The target, a DUF2188 domain-containing protein from Bradyrhizobium: MAEITHFIALSYDRTDGELVPGRQSKCASPAAAIEHAKHLWKTFGHAGAAAIVRTGHPETKTTVLRTYGMVPNDLKQEPPPAPPFQ

The starting binder, a nanobody: QVQLVESGGGLVQAGGSLRLSCAASGYTSSIIGTGWYRQAPGKERELVAGINSSGSDTYYADSVKGRFTISRDNAKNTVYLQMNSLKPEDTAVYYCAARTSRSSRKIYWGQGTQVTVSS

Predicted structure:
């Protein structure tokens, strides 16, 4: 059983009072995910952002590296798929 | 209400350069951040570079650091992406995107401009 590791930057935006996840961005390293998440929040103006590591196969484990701004209380729960570009 | 129009794409040989422009119109003073995304066939759209409204913060994806430079001219409501040392893997449709509020998920997208880098 091969374990798969992904470094991910996530954005979050508030819609109708609810904090909704945006697109996931796969990154090459933990540092790249942290930098990407920082700029999703700081530069691109998302309400919040998180850098995470997901490992495992088939079940995933989520480790939170860094958060910026407003993020959900339970980031370790796998979010639903992001909607397509609109 | 913001409209974005990209220009400057084209065909270029590897090692060459292109400059993309993203001209904004409408309520442009409301823009808080602008980014360039790209999408190659069969791949997900990815953020390449970003800049905030003052120009004080910039972001580059690792794959383009040192080769691409994002800048802005607020008098012209235009954001530029200078792309140097282009590689075939930079081939994609490049999209400009803008956000106007931290309290909204709305992203304003341009129509896209094709960049093709031949080997």
């Amino acid at each position: 059983m091969a374990e798969i590791t992904h470094f991910i930057a996530l954005s979050y935006d508030r819609t109708d009072g609810e904090l909704v996840p945006g697109r996931q961005s796969k990154c090459a390293s933990p540092a790249a995910a942290i930098e990407h998440a920082k700029h999703l929040w700081k530069t691109f103006g998302h309400a919040g952002a998180a850098a995470i590591v997901r490992t495992g196969h088939p079940e995933t484990k989520t480790t939170v590296l860094r958060t910026y701004g407003m993020v959900p209380n339970d980031l370790k729960q796998e979010p639903p798929p992001a909607p397509p570009f609109q | 209400q913001v409209q974005l129009v990209e220009s400057g794409g084209g065909l270029v040989q590897a090692g060459g350069s292109l400059r993309l422009s993203c001209a904004a119109s409408g309520y442009t003073s409301s823009i808080i951040g602008t980014g360039w995304y790209r999408q190659a066939p069969g791949k997900e759209r990815e953020l390449v570079a970003g800049i905030n409204s003052s120009g004080s913060d910039t972001y580059y994806a690792d794959s383009v650091k040192g080769r691409f430079t994002i800048s802005r001219d607020n008098a012209k409501n235009t954001v530029y992406l200078q792309m140097n040392s282009l590689k075939p893997e930079d081939t994609a449709v490049y999209y400009c995107a803008a956000r106007t509020s931290r309290s909204s998920r709305k992203i304003y997208w341009g129509q896209g401009t094709q960049v093709t880098v031949s080997s």

The site centres on a target helix carrying Glu35, His36, Lys38, His39, Lys42, Thr43 and Phe44, followed by Gly45 and His46 in a loop. Strand residues such as Asp13 and Arg23 lie alongside. The nanobody meets this surface with its three CDR loops and part of its framework. Residues are numbered sequentially along each chain, without an antibody numbering scheme.

Each step makes one or more swaps in the template, the best design up to that point. All structures and changes in binding are computed, not measured.

## Step 1: p.Gly35Phe + p.Ala97Trp

The p.Gly35Phe + p.Ala97Trp variant is predicted to bind less strongly than the template, here the starting design. Binder Gly35 in CDR1 and Ala97 in CDR3 both graze target Phe44, and with aromatic rings in their place the complex cannot be modelled reliably. Crowding is plausible, though either swap could be responsible.

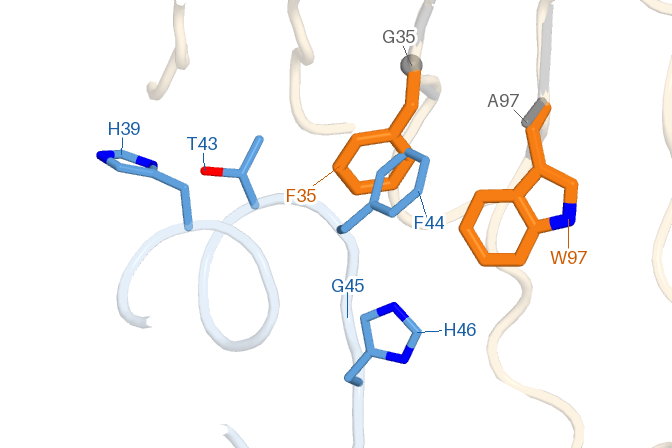
The p.Gly35Phe + p.Ala97Trp variant laid onto the earlier pose near target Phe44, with old side chains gray, new ones orange and target residues blue. The close-ups each come from a single predicted structure, whose polar contacts are dashed; some don't hold up in repeat predictions, and the text doesn't count them.

## Step 2: p.Ile32Ser + p.Arg102Leu

With p.Ile32Ser + p.Arg102Leu, the predicted interaction suffers. Binder Ile32 rests against target Gly45, while Arg102 hydrogen-bonds to the backbone of target Trp41 and His46. Serine offers less surface and leucine's side chain cannot form such bonds, so either might explain why no dependable pose emerges.

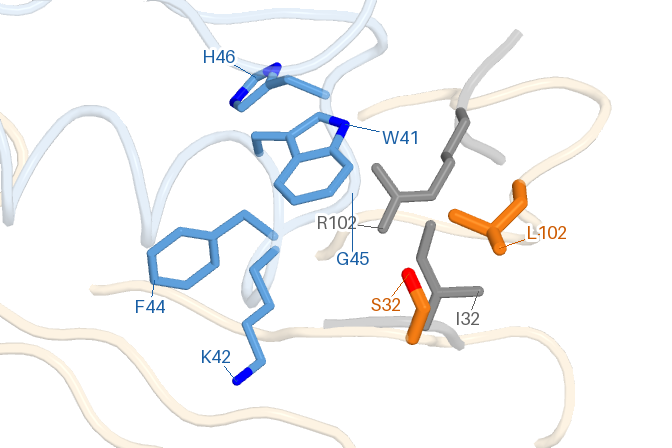
The p.Ile32Ser + p.Arg102Leu swaps beside target Trp41, Gly45 and His46.

## Step 3: p.Ile32Lys + p.Ser101Gly

Making p.Ile32Lys + p.Ser101Gly likely gives a poorer binder than the template. Both binder positions sit by target Gly45, Ser101 only just in reach. The variant's placement is uncertain; a charge replacing a hydrophobic contact, or a looser CDR3, could be the cause.

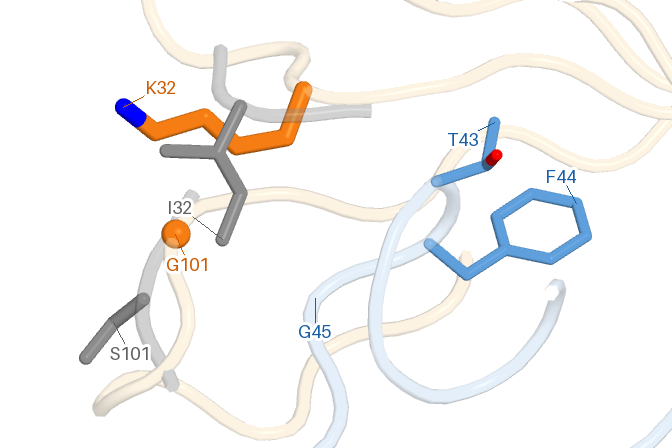
The p.Ile32Lys + p.Ser101Gly swaps near target Phe44 and Gly45.

## Step 4: p.Arg105Ser

The p.Arg105Ser variant is predicted to bind far more strongly than the template. In CDR3, Arg105 lies against target Asp13 and Thr15, whereas serine only brushes these and Arg14. Meanwhile, binder Ala97 closes on target Phe44, and Arg99 on target Gly45. Removing a long side chain may let the loop settle nearer the helix end. This variant becomes the template.

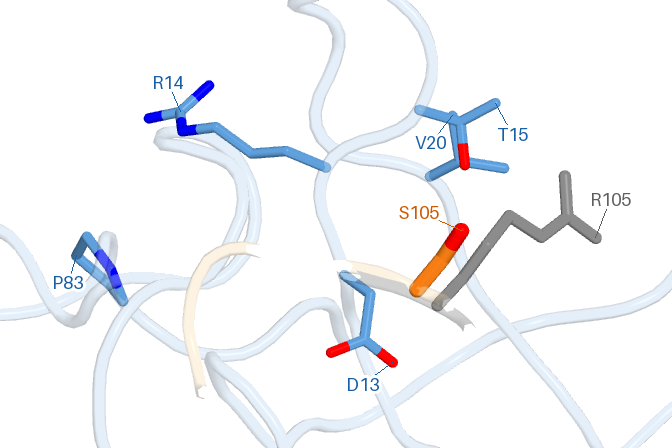
The p.Arg105Ser swap beside target Asp13, Arg14 and Thr15.

## Step 5: p.Ile32Leu + p.Ala97Trp

The modelled interaction suffers badly with p.Ile32Leu + p.Ala97Trp. Binder Ile32 touches target Gly45 and Ala97 now fits against target Phe44, but the variant finds no credible pose. Tryptophan looks too large for that spot, although it is never tested without a second swap.

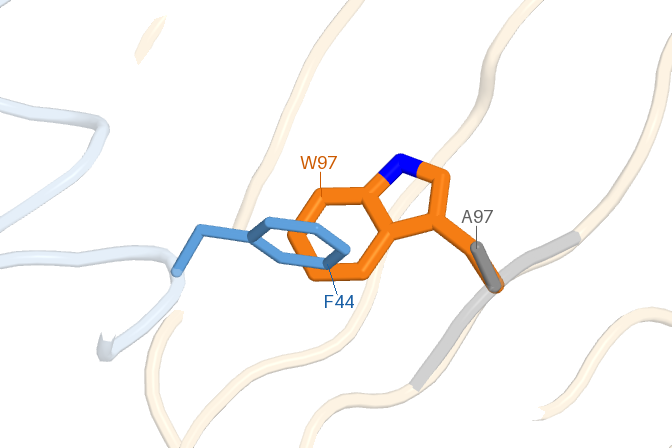
The p.Ala97Trp swap near target Phe44, with the variant laid onto the earlier pose.

## Step 6: p.Ile107Tyr

With p.Ile107Tyr, the nanobody is likely a poorer binder than the template. In CDR3, isoleucine skims target Phe44 and His46; tyrosine presses against both, reaches Arg23 and hydrogen-bonds to His46. Other gains include a salt bridge from binder Glu44 to target Lys26.

However, binder Ile32 leaves target Gly45, Tyr37 leaves target Phe44, and Tyr59 loses its hydrogen bond to target His36. These losses seem to outweigh the gains, and the template stays.

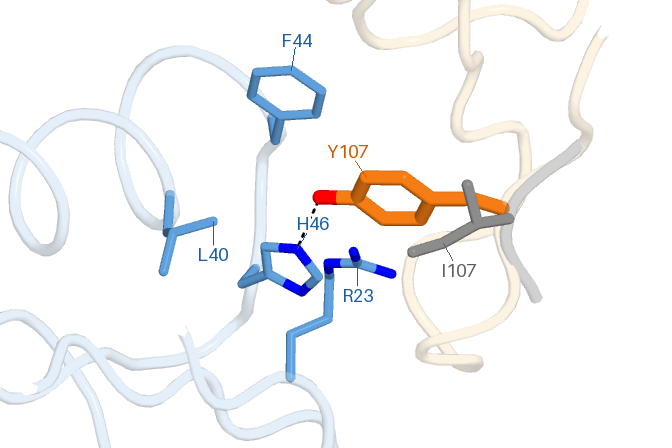
The p.Ile107Tyr swap among target Arg23, Phe44 and His46, with the old binder laid onto the new pose.

## Step 7: p.Arg99Tyr

The p.Arg99Tyr variant is expected to bind far less strongly than the template. Arg99 in CDR3 forms a salt bridge with target Asp13, hydrogen-bonds to the Gly45 backbone and lies along Phe44 and His46. Tyrosine leaves no trustworthy pose, presumably because it lacks arginine's positive charge and flexible reach.

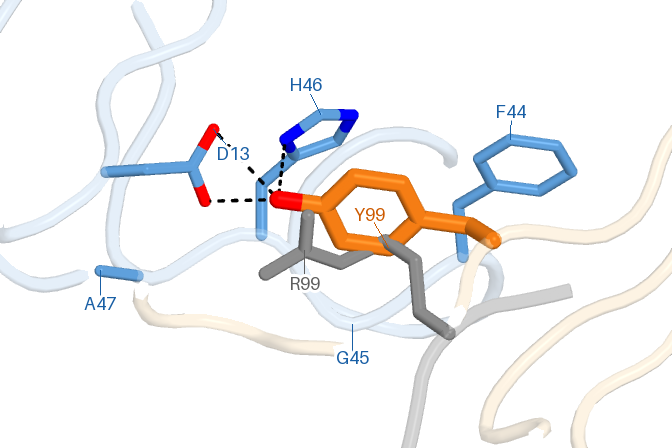
The p.Arg99Tyr swap beside target Asp13, Phe44, Gly45 and His46.

## Step 8: p.Thr58Lys + p.Tyr59Val

The predicted interaction benefits from p.Thr58Lys + p.Tyr59Val, both in CDR2. Position 58 stays at the margin, near target Thr43. Binder Tyr59 covers target Glu35, His36 and His39, hydrogen-bonding to His36, whereas valine nestles against Lys38, His39 and Lys42. Lysine's hydrocarbon stem can make a good partner for a small hydrophobic group.

The pose shifts. Framework Tyr37 now hydrogen-bonds to target His36 and His39, while Tyr37 and Ala97 give up target Phe44 and Ile32 gives up target Gly45. Neither swap can be credited alone, and both enter the template.

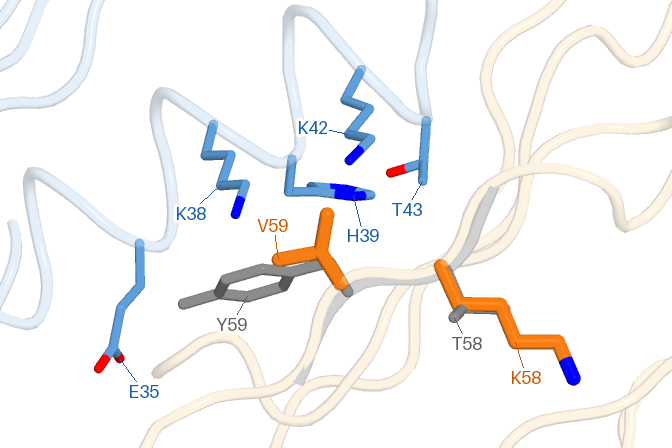
The p.Thr58Lys + p.Tyr59Val swaps along target Lys38, His39, Lys42 and Thr43, with the old binder laid onto the new pose.

## Step 9: p.Asp57Tyr

Introducing p.Asp57Tyr likely makes a poorer binder than the template. Asp57 in CDR2 sits against target Lys42, a natural partner for its negative charge. Tyrosine touches Lys42 and Thr43, and binder Lys65 gains a salt bridge to target Glu35. But Val59 loses target Lys42, and Asp62 its backbone hydrogen bond with target Glu35, suggesting that the ring unsettles its neighbours.

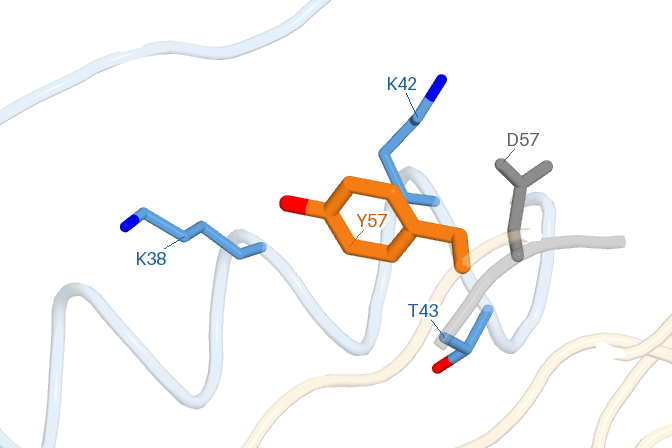
The p.Asp57Tyr swap beside target Lys38, Lys42 and Thr43.

## Step 10: p.Gly35Lys

The p.Gly35Lys variant is predicted to bind much more weakly than the template. Binder Gly35 lies just within reach of target His39 and Phe44, and lysine leaves the pose unresolved. As with the phenylalanine in step 1, there may be no room for a large side chain.

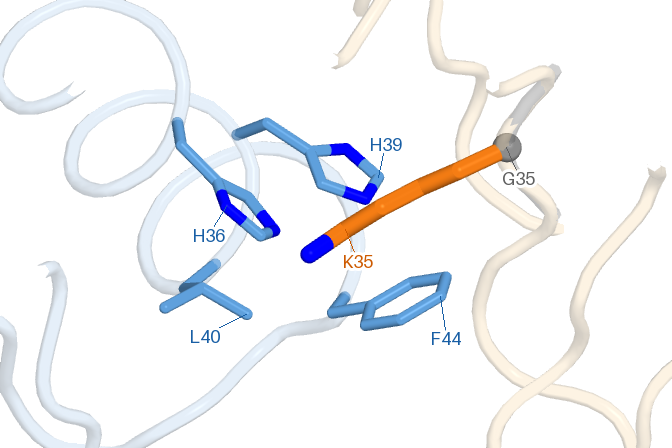
The p.Gly35Lys variant laid onto the earlier pose near target His39 and Phe44.

## Step 11: p.Gly50Arg + p.Ile107Tyr

With p.Gly50Arg + p.Ile107Tyr, the computed interaction suffers greatly. Gly50 in CDR2 lightly touches target His39 and Thr43, and binder Ile107 leans on target Phe44. No reliable pose results. Since Tyr107 still allowed one in step 6, suspicion falls on the bulky arginine facing the helix.

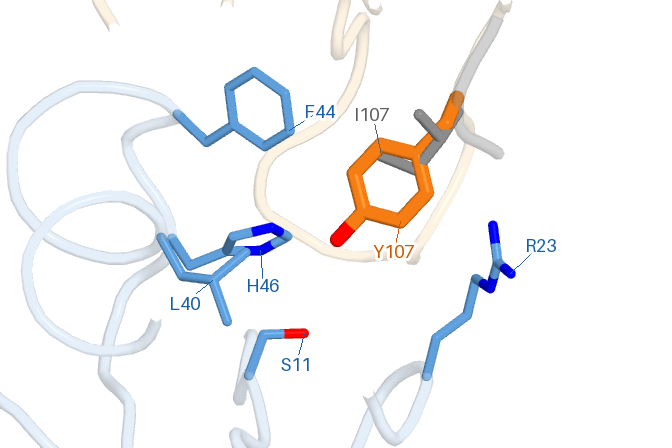
The p.Ile107Tyr swap near target Arg23, Phe44 and His46, with the variant laid onto the earlier pose.

## Step 12: p.Val59Leu

The p.Val59Leu variant is likely a far poorer binder than the template. Leucine keeps valine's contacts with target Lys38 and His39 but loses Lys42. Valine's compact shape may suit this patch better, though that change hardly explains so large a drop.

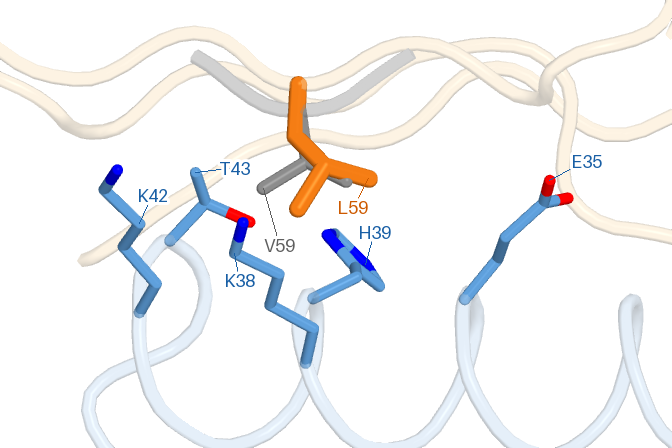
The p.Val59Leu swap against target Lys38, His39 and Lys42.

## Step 13: p.Gly50Lys + p.Arg99Tyr

The p.Gly50Lys + p.Arg99Tyr variant is expected to bind far less strongly than the template, and it cannot be placed with confidence. It adds a long side chain facing target His39 and Thr43 and removes the arginine that links target Asp13 to the Phe44 and Gly45 backbone. Step 7 suggests that losing Arg99 could suffice, so the lysine's share is unknown.

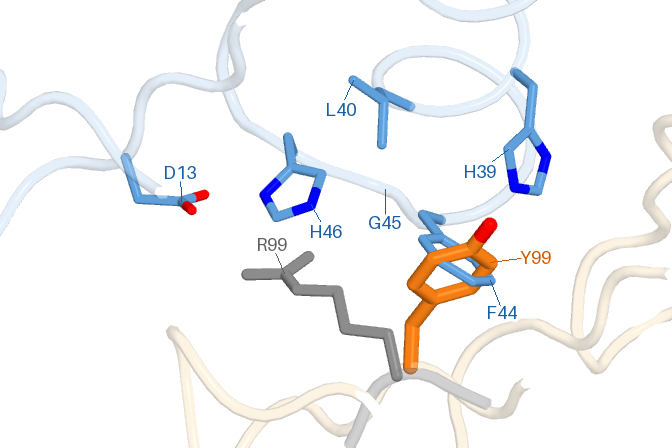
The p.Arg99Tyr swap near target Asp13, Phe44 and His46, with the variant laid onto the earlier pose.

## Step 14: p.Gly33Leu

The predicted interaction suffers heavily with p.Gly33Leu. Gly33 in CDR1 just meets target Thr43 and Phe44, and leucine yields no convincing pose. A glancing contact from glycine need not mean there is space to fill.

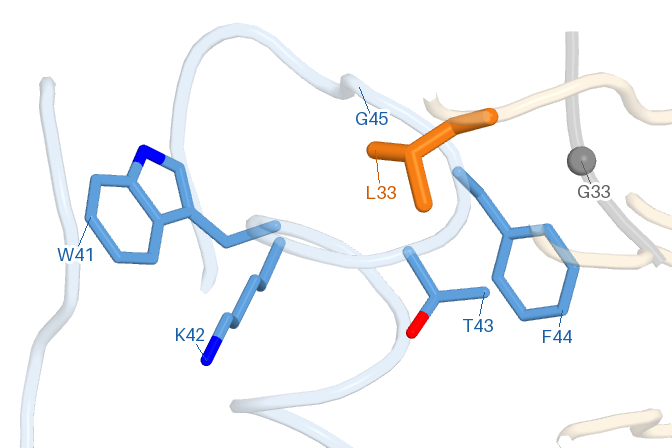
The p.Gly33Leu swap beside target Thr43 and Phe44.

## Step 15: p.Gly33Ser

With p.Gly33Ser, the result is likely a much poorer binder than the template. Even this small side chain by target Thr43 and Phe44 leaves the pose in doubt. Taken with leucine, it suggests either a very tight approach or a backbone shape that needs glycine.

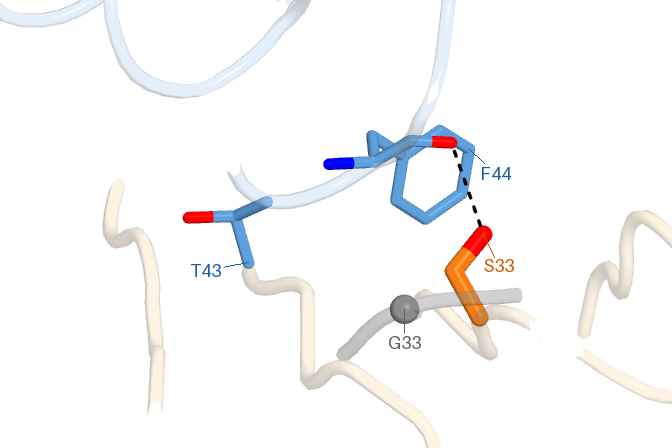
The p.Gly33Ser swap beside target Thr43 and Phe44.

## Step 16: p.Ser104His

The p.Ser104His variant is predicted to bind far more weakly than the template. Neither residue at this CDR3 position keeps in touch with the target. Binder Arg102 gains contact with target Gly45, but Val59, Asp62 and Ile107 lose contacts with target Lys42, Glu35 and Phe44, respectively. The effect appears indirect, perhaps through loop shape.

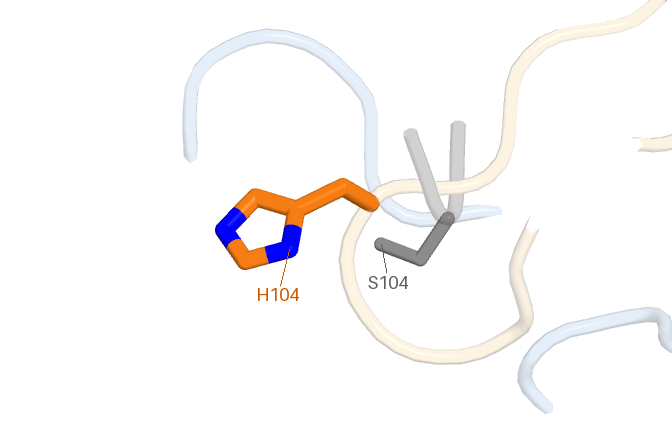
The p.Ser104His swap, with the old binder laid onto the new pose and no target residue close enough to draw.

## Step 17: p.Ile51Val

The modelled interaction suffers sharply with p.Ile51Val. Ile51 in CDR2 has only a faint contact with target Thr43, yet trimming it by one carbon leaves no dependable pose. The contacts do not explain this; isoleucine may support the loop from within.

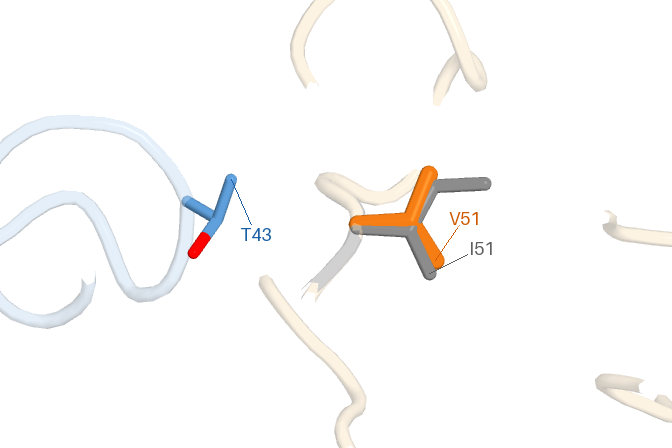
The p.Ile51Val variant laid onto the earlier pose near target Thr43.

## Step 18: p.Ile107Tyr

Here p.Ile107Tyr likely gives a better binder than the template. Where isoleucine contacts target Phe44, tyrosine adds Arg23 and His46 and hydrogen-bonds to His46, just as in step 6. The contacts it cost then are already absent from this template, which may be why the same swap now pays off. It is kept.

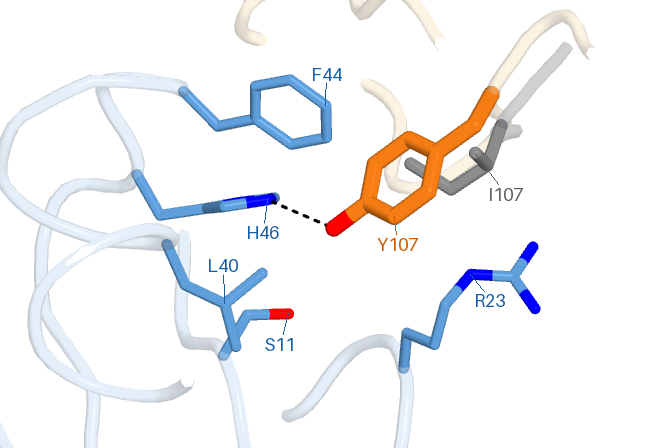
The p.Ile107Tyr swap among target Arg23, Phe44 and His46.

## The final design

The best design overall carries p.Thr58Lys + p.Tyr59Val + p.Arg105Ser + p.Ile107Tyr. Its interface is modelled with confidence, and it is predicted to bind far more strongly than the starting nanobody.

Its sequence: QVQLVESGGGLVQAGGSLRLSCAASGYTSSIIGTGWYRQAPGKERELVAGINSSGSDKVYADSVKGRFTISRDNAKNTVYLQMNSLKPEDTAVYYCAARTSRSSSKYYWGQGTQVTVSS

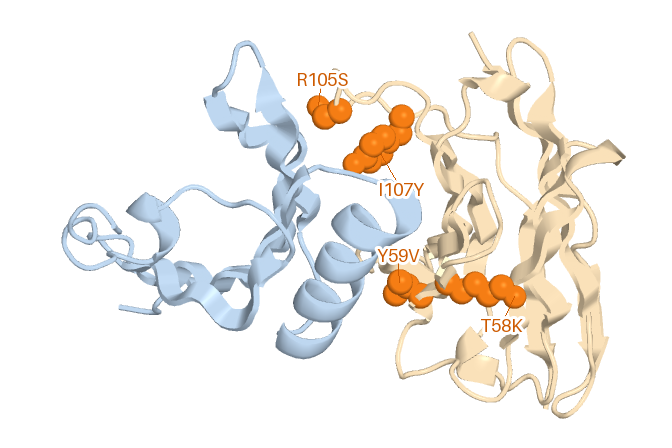
The whole final complex, with the target pale blue, the binder pale orange and side chains that differ from the start shown as orange spheres.

## What this target wants

At the end of the target helix, the predictions favor arginine at binder position 99, pairing with target Asp13 and bonding to the Phe44 and Gly45 backbone. Binder Arg102 also bonds to that Gly45 backbone. Position 105 does better with a small serine, which ends up by target Gly22 and Arg23. Tyrosine at 107 supplies a ring and a hydrogen bond at target His46, but helps only on the template that carries Lys58 and Val59.

Along the helix, they favor an acidic Asp57 opposite target Lys42 and a compact Val59 against target Lys38, His39 and Lys42. The framework contributes too, with Tyr37 and Leu47 meeting target His36 and His39, and Asp62 making a backbone hydrogen bond with target Glu35 despite their like charges.

The predictions argue against replacing binder Gly33, Gly35 or Arg99 and, less conclusively because those swaps come in pairs, against changing Ile32 or enlarging Gly50 or Ala97. Ile51 and Ser104 also seem best left alone, despite little or no target contact. Overall, they favor small residues where the nanobody approaches target His39, Thr43 and Phe44, with longer polar side chains reaching in around them.